The starting design is a 118-residue nanobody that sits against strands and loops of a TIGR02450 family Trp-rich protein from Gammaproteobacteria.

Target: MNNISPKKLLNSKWTAVAPVNKEKHFMVTEIEFDEEGVVILCSIEAVISKRSAPIDWHDLQDDTRWVHGWK

Starting binder: QWQLVESGGGLVQAGGSLRLSCTASGFPFSSYDSGWYRQTAGNEREWVAFILRRGTIAYADSVKGRFTISRDNAKNTVYLQMNSLKPEDTAVYYCATRDPNPPLHFSWGQGTPVTVSS

In silico complex, binder last:
């Protein structure tokens, strides 16, 4: 399980274990919190394509699918 | 095989409203992240609104407060209520769904055009 806290998500770098469409390396580019400090937006962007989408940040904890950093 | 069928697009005057629908077959929306992208000529598709499988909803800044996404699990349908439409909202709107890993691998609908006239 990858250790990542919500406060450290912005600009964090990630590698997909099983890349699709040559999109291997990603960065969290947007994060928003509500008044209680809960994440309400986490957006990830593929480095090669600049394509982005919102994700559930808890998905990054799954080390069978994500490696922390660009590897 | 997954299928996404979109409806509800059309021509509308600025300030008007449209409701887009996307019905899925072959998989339950409740198990996947789903949402809407839009594309203008000469540009890449950009996300507009998402409803994540755990229920979290996200909007792009350009549509916050005007668009509302919802999901009806019994009908296996995702909706986009678009209010206070502006000419810059003119685009082809695509329903999209994905396995969250990797997050950008999408199944797409055919797209439904929305034109907002001034």
């Amino acid at each position: 399980m990858n250790n990542i806290s919500p406060k450290k998500l912005l600009n964090s770098k990630w590698t997909a274990v099983a890349p699709v469409n040559k999109e291997k390396h990603f960065m969290v580019t947007e994060i928003e919190f509500d008044e209680e400090g809960v994440v309400i937006l986490c957006s990830i962007e593929a480095v090669i394509s600049k394509r982005s989408a919102p994700i559930d940040w808890h998905d990054l904890q799954d080390d069978t699918r994500w490696v922390h950093g660009w590897k | 095989q997954w299928q996404l069928v979109e409806s509800g697009g059309g021509l509308v005057q600025a300030g008007g409203s449209l409701r887009l629908s996307c019905t899925a077959s072959g998989f339950p929306f409740s198990s996947y992240d789903s949402g809407w992208y839009r594309q203008t000529a000469g540009n890449e598709r950009e996300w507009v609104a998402f409803i994540l499988r755990r229920g979290t909803i996200a909007y792009a800044d350009s549509v916050k407060g005007r668009f509302t996404i919802s999901r009806d699990n019994a009908k296996n349908t995702v909706y986009l209520q678009m209010n206070s439409l502006k000419p810059e909202d003119t685009a082809v709107y695509y329903c999209a769904t994905r396995d969250p890993n990797p997050p950008l691998h999408f199944s797409w609908g055919q797209g439904t055009p929305v034109t907002v006239s001034s």

Numbering is sequential along each chain, and residues are the binder's unless marked as the target's. CDR2 lies over target P54, I55 and D56, with salt bridges to target D56 and D59. CDR3 sets P103 and L104 against a largely hydrophobic patch that includes target F26, I44 and W66, while framework W47 meets target L41 and P54.

All structures and binding outcomes here come from computation, not measurement. Each design is compared with its parent, the best design up to that point.

## Design 1

P102 in CDR3 rests on target V20. Is predicted binding lower or higher after P102->L?

Neither; it is essentially the same, and the parent stays. Leucine keeps the contact with target V20. A few contacts disappear elsewhere, including the salt bridge from D99 to target R65, at no evident net cost.

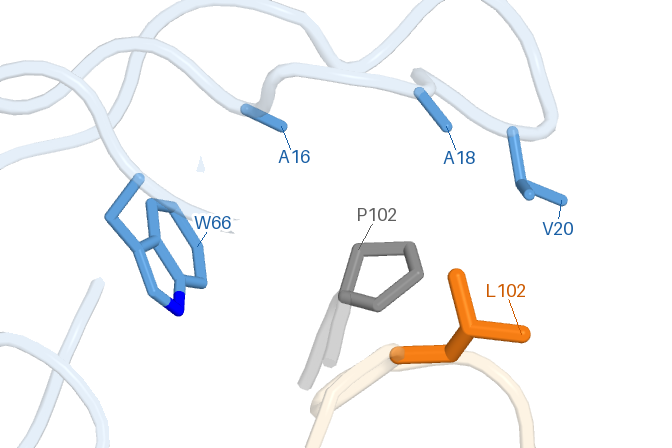
P102->L near target V20 and W66, with the old side chain gray, the new one orange and target residues blue. Dashes in these pictures mark polar contacts in a single prediction; only those that persist from model to model count as bonds in the text.

## Design 2

In CDR2, L52 lies against target I55 and D56, and R53 pairs with target D59. Are L52->N and R53->Y tolerated without loss of predicted affinity?

No, modelled affinity is lost, and the pair is dropped. No reliable pose emerges. Losing either the hydrophobic contact or the salt bridge could be responsible.

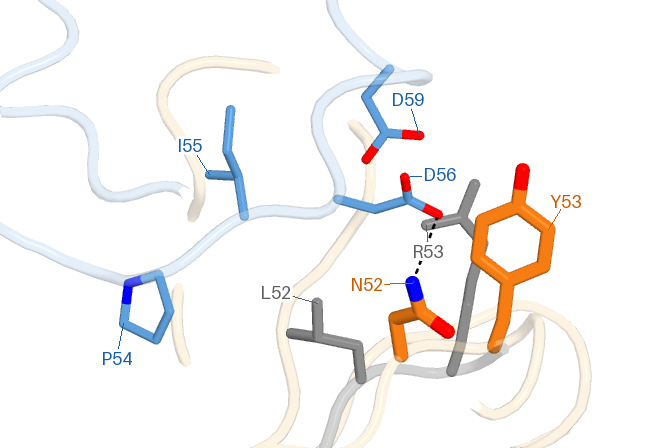
L52->N and R53->Y beside target P54, I55, D56 and D59.

## Design 3

R54 in CDR2 forms a salt bridge with target D56. Does R54->N improve or worsen predicted binding?

Neither; it looks neutral, and R54 stays. Asparagine hydrogen-bonds to the same aspartate, which suggests that an uncharged polar contact can stand in for the charge pair.

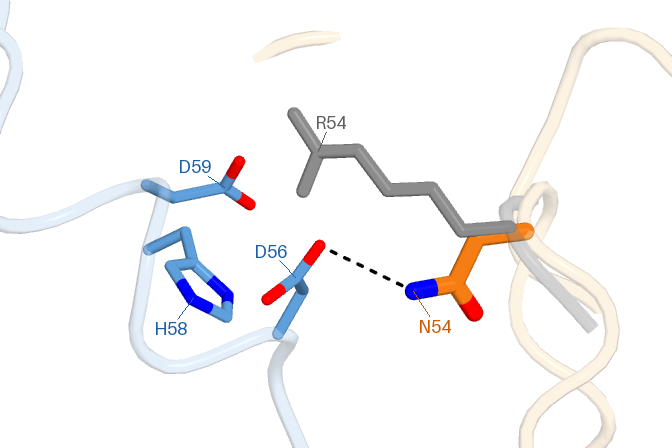
R54->N beside target D56, H58 and D59.

## Design 4

L52 touches target I55 and D56. Is modelled binding lower or higher after L52->R alone?

Lower, so leucine remains. The variant cannot be placed with confidence. Although an aspartate is nearby, this spot probably suits a nonpolar surface better than a long, charged side chain.

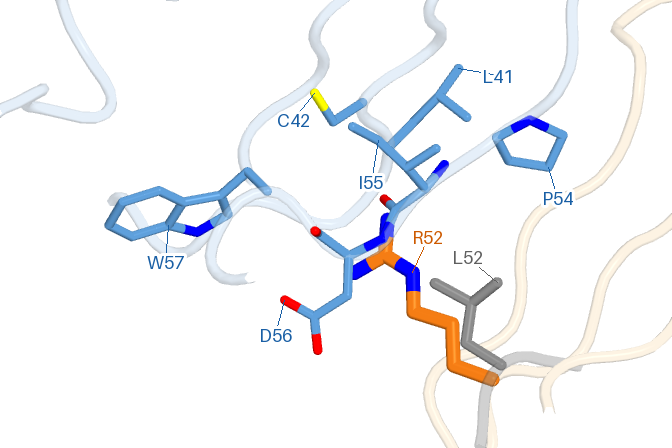
L52->R laid onto the parent's pose, near target P54, I55, D56 and W57.

## Design 5

In CDR2, I57 grazes target I40 and A58 meets target P54; in CDR3, D99 pairs with target R65. Can the binder take I57->Q, A58->L and D99->N without losing predicted affinity?

No, computed affinity falls, and none is kept. The binding geometry is uncertain. Leucine may crowd the space alanine occupies, but the three effects cannot be separated.

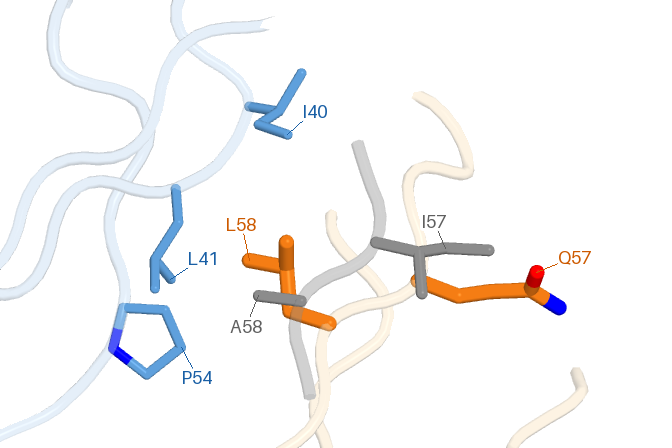
A58->L and I57->Q near target I40, L41 and P54.

## Design 6

F50 in CDR2 covers target P54. In CDR3, N101 lies against target R65 and hydrogen-bonds to target W66, while F106 brushes target R51 and A53. Do F50->I, N101->F and F106->R improve or worsen modelled binding?

They worsen it and are discarded. Without a dependable pose, the loss of aromatic packing on the target's proline is only one possible cause.

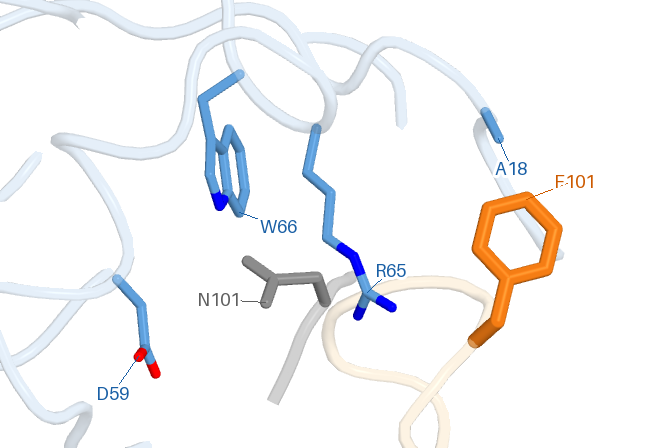
N101->F laid onto the parent's pose, near target A18, D59, R65 and W66.

## Design 7

R53 and D99 form salt bridges with target D59 and R65, respectively. Is predicted binding lower or higher after R53->Q and D99->T?

It is about the same, so the parent stands. Neither new side chain holds a steady contact. CDR3 loses some packing at P103 and L104, but the P100 backbone gains a hydrogen bond to target R65, and F106 settles on target A53. Either the bridges contribute little or the new contacts compensate.

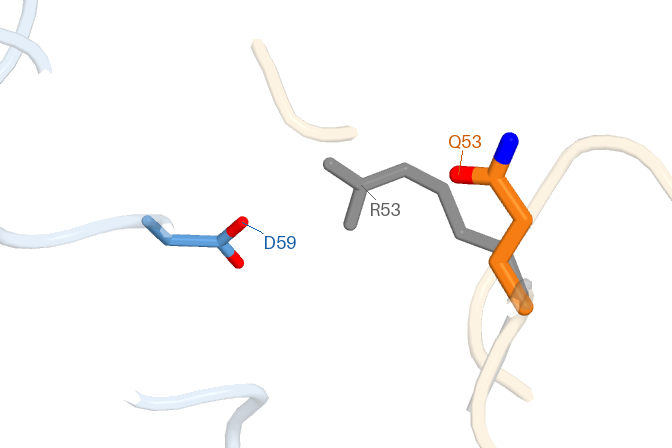
R53->Q beside target D59.

## Design 8

A58 touches target P54. L104 nestles among target F26, A46, R51, S52 and A53, and its backbone hydrogen-bonds to that arginine. Are A58->V and L104->F tolerated without loss of modelled affinity?

Yes, predicted affinity is about unchanged, though neither is adopted. V58 reaches target L41 as well as P54, whereas F104 retains only target F26. A gain at one site may offset a loss at the other.

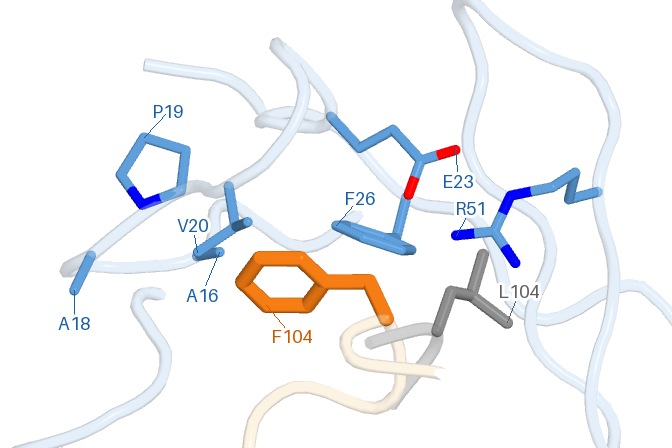
L104->F near target V20, E23, F26 and R51.

## Design 9

N101 contacts target R65 and W66, and P103 sits against target F26, I44, I55 and W66. Do N101->Y and P103->I improve or worsen computed binding?

Neither; the pair looks neutral and is left behind. Y101 lies on target R65 and hydrogen-bonds to the backbone of target V17, A18 and R65, while I103 only skims the hydrophobic patch. The new bonds plausibly balance the lost packing.

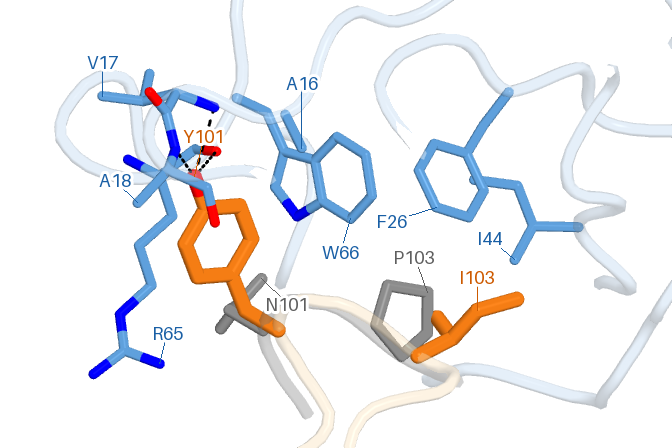
P103->I and N101->Y among target V17, A18, F26, I44, R65 and W66.

## Design 10

L52 still rests on target I55 and D56. Is predicted binding lower or higher after L52->F?

Much higher, and this design becomes the parent. F52 spans target P54, I55 and D56, and R54 gains contact with target H58. Y37 loses its hydrogen bond to the target S52 backbone, and A58 comes away from target P54. The broad, flat ring probably covers this stretch better than leucine does, since aromatic faces pack well on proline.

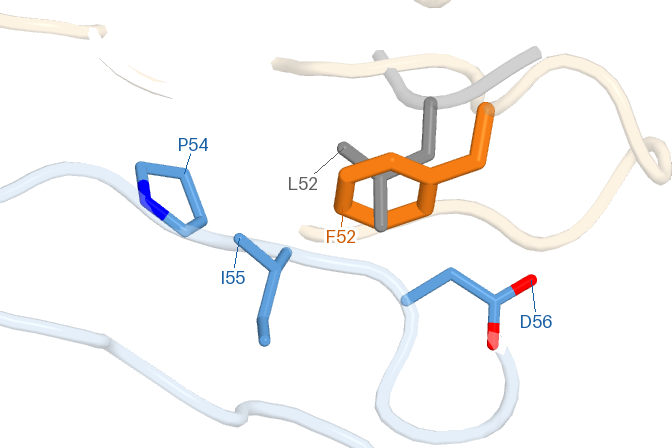
L52->F beside target P54, I55 and D56.

## Design 11

F52 now covers target P54 through D56, and P100 in CDR3 lightly touches target D59 and W66. Are F52->E and P100->Q tolerated without loss of predicted affinity?

No, modelled affinity drops sharply, and both are rejected. No trustworthy pose results. Glutamate removes the ring and may repel target D56, while replacing proline may loosen CDR3.

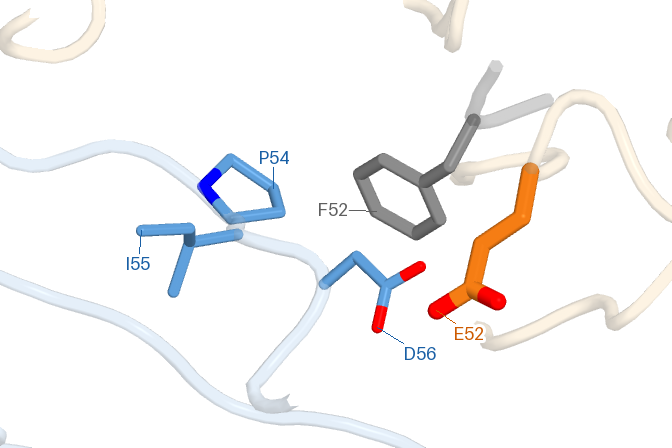
F52->E beside target P54, I55 and D56.

## Design 12

F52 lies on target P54 through D56, D99 pairs with target R65, and H105 in CDR3 touches target V20. Do F52->N, D99->E and H105->W improve or worsen predicted binding?

They worsen it greatly, so the parent stays. The model cannot settle on an interface. Loss of the ring at 52 is a likely contributor, though this design does not isolate it.

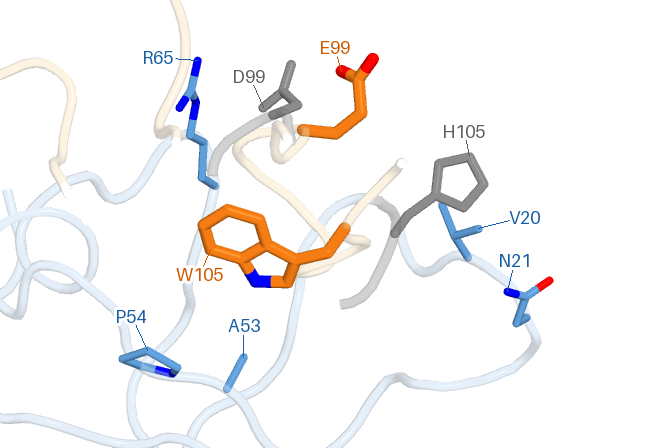
H105->W and D99->E laid onto the parent's pose, near target V20, N21 and R65.

## Design 13

F29 in CDR1 has no lasting target contact, T56 in CDR2 hydrogen-bonds to target D56, and H105 rests on target V20. Is modelled binding lower or higher after F29->V, T56->N and H105->D?

Higher, and all three pass into the new parent. V29 still makes no steady contact, N56 and D105 keep their predecessors' partners, and R54 adds a hydrogen bond to target H58. That bond may help, but the contacts do not reveal which substitution matters.

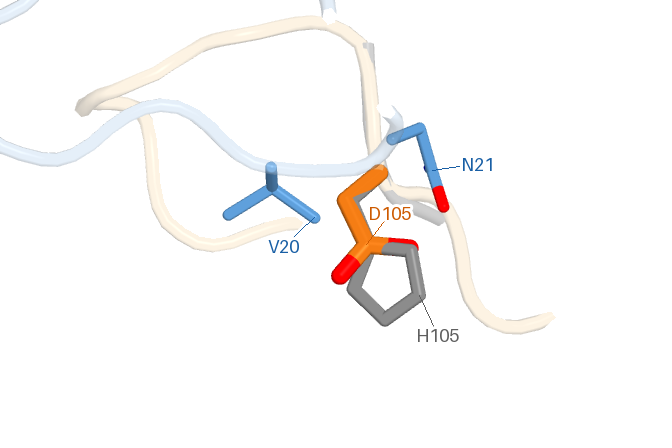
H105->D beside target V20 and N21.

## Design 14

R54 pairs with target D56 and both touches and hydrogen-bonds to target H58. A58 just reaches target I40 and L41. Are R54->F and A58->V tolerated without loss of computed affinity?

No, predicted affinity declines, and neither is kept. V58 fits against target L41 and P54, but F54 hardly meets target D56. Losing the polar contacts at 54 is the likelier cause, since the tolerated asparagine in design 3 keeps one.

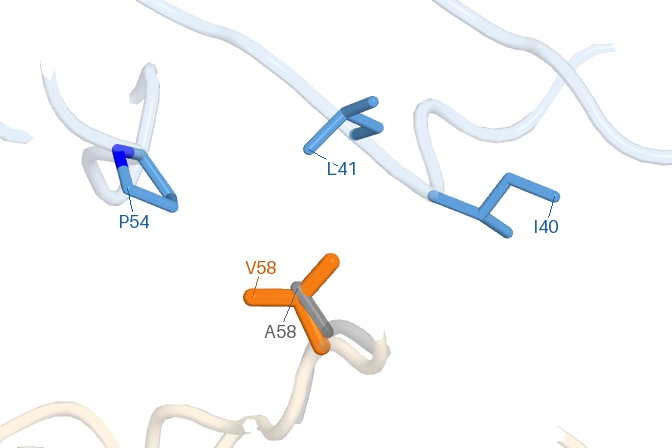
A58->V beside target I40, L41 and P54.

## Design 15

A58 sits at the edge of target I40 and L41, and P102 rests on target V20. Do A58->S and P102->R improve or worsen modelled binding?

They improve it, and both are carried forward. S58 hydrogen-bonds to the backbone of target I40, R102 maintains contact with target V20, and P103 loses target F26. The small hydroxyl's new bond is a plausible explanation, although arginine may also contribute.

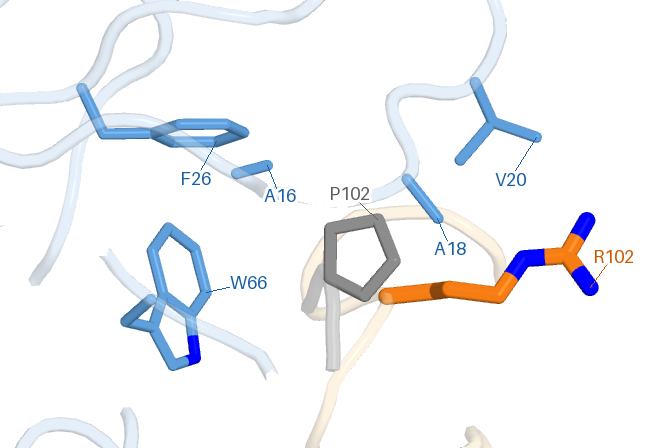
P102->R near target A18, V20, F26 and W66.

## Design 16

F52 spans target P54, I55 and D56. Is predicted binding lower or higher after F52->I?

Far lower, so phenylalanine stays. The variant has no convincing placement on the target. Hydrophobicity alone appears insufficient: isoleucine branches close to the backbone and probably cannot reproduce the ring's reach or flat face.

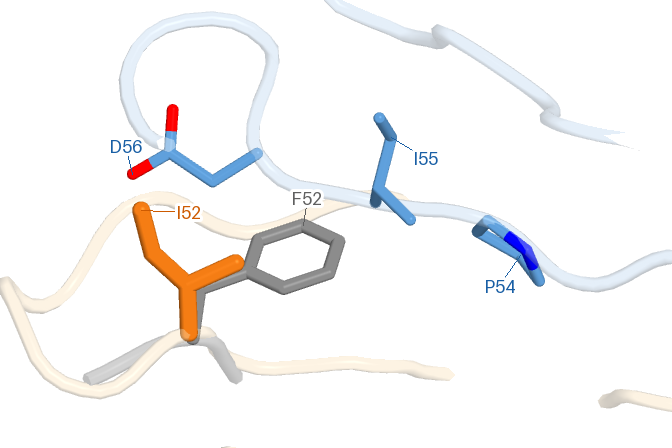
F52->I laid onto the parent's pose, beside target P54, I55 and D56.

## Design 17

F52 covers target P54 through D56. In CDR3, R98 hydrogen-bonds to the target P54 backbone, and D105 now only grazes target V20 and N21. Are F52->Y, R98->M and D105->G tolerated without loss of predicted affinity?

No, modelled affinity falls, and the parent is retained. Y52 preserves the ring's contacts, but M98 loses the hydrogen bond and G105 scarcely touches target V20. R53 also comes near the like-charged target R65, and CDR3 packing shifts. The lost bond or the repulsion could explain the decline, but no substitution can be singled out.

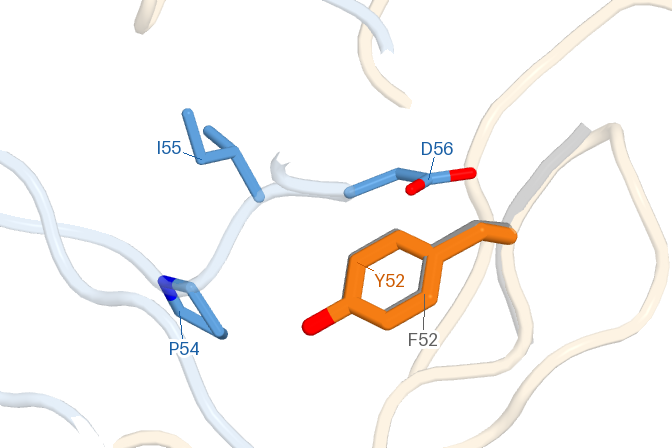
F52->Y beside target P54, I55 and D56.

## What the target wants

Design 15 is the best overall and is predicted to bind far better than the start, with a confidently modelled interface. It carries F29->V, L52->F, T56->N, A58->S, P102->R and H105->D.

Final binder: QWQLVESGGGLVQAGGSLRLSCTASGFPVSSYDSGWYRQTAGNEREWVAFIFRRGNISYADSVKGRFTISRDNAKNTVYLQMNSLKPEDTAVYYCATRDPNRPLDFSWGQGTPVTVSS

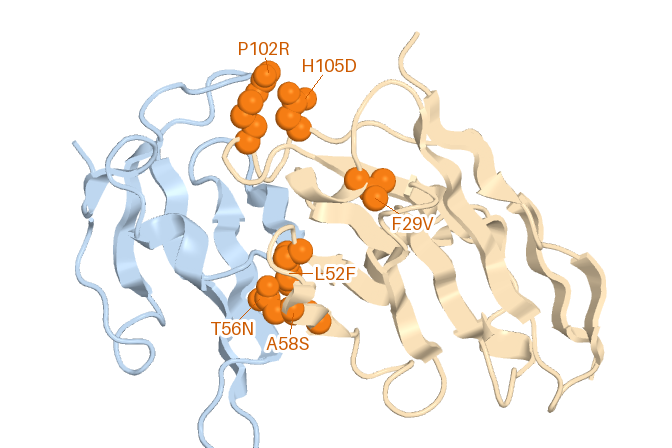
The final complex, with the target pale blue, the binder pale orange and side chains that differ from the start as orange spheres.

Above all, the predictions favor phenylalanine at binder position 52, lying across target P54, I55 and D56, with W47 and F50 also meeting that proline. Around it they favor polar partners: residues at 54 and 56 that bond to target D56, and a serine at 58 that reaches the target I40 backbone. The evidence for 56 and 58 comes only from combined substitutions.

In CDR3, the favored design keeps R98 bonded to the target backbone and the nonpolar P103 and L104 on the hydrophobic patch. Position 102 appears permissive, and the salt bridges from 53 and 99 look dispensable in the starting design.

The predictions argue against isoleucine or arginine at 52 and, less directly, against asparagine or glutamate there. They also suggest caution in removing the ring at 50 or trading the polar contacts of R54 and R98 for hydrophobic side chains.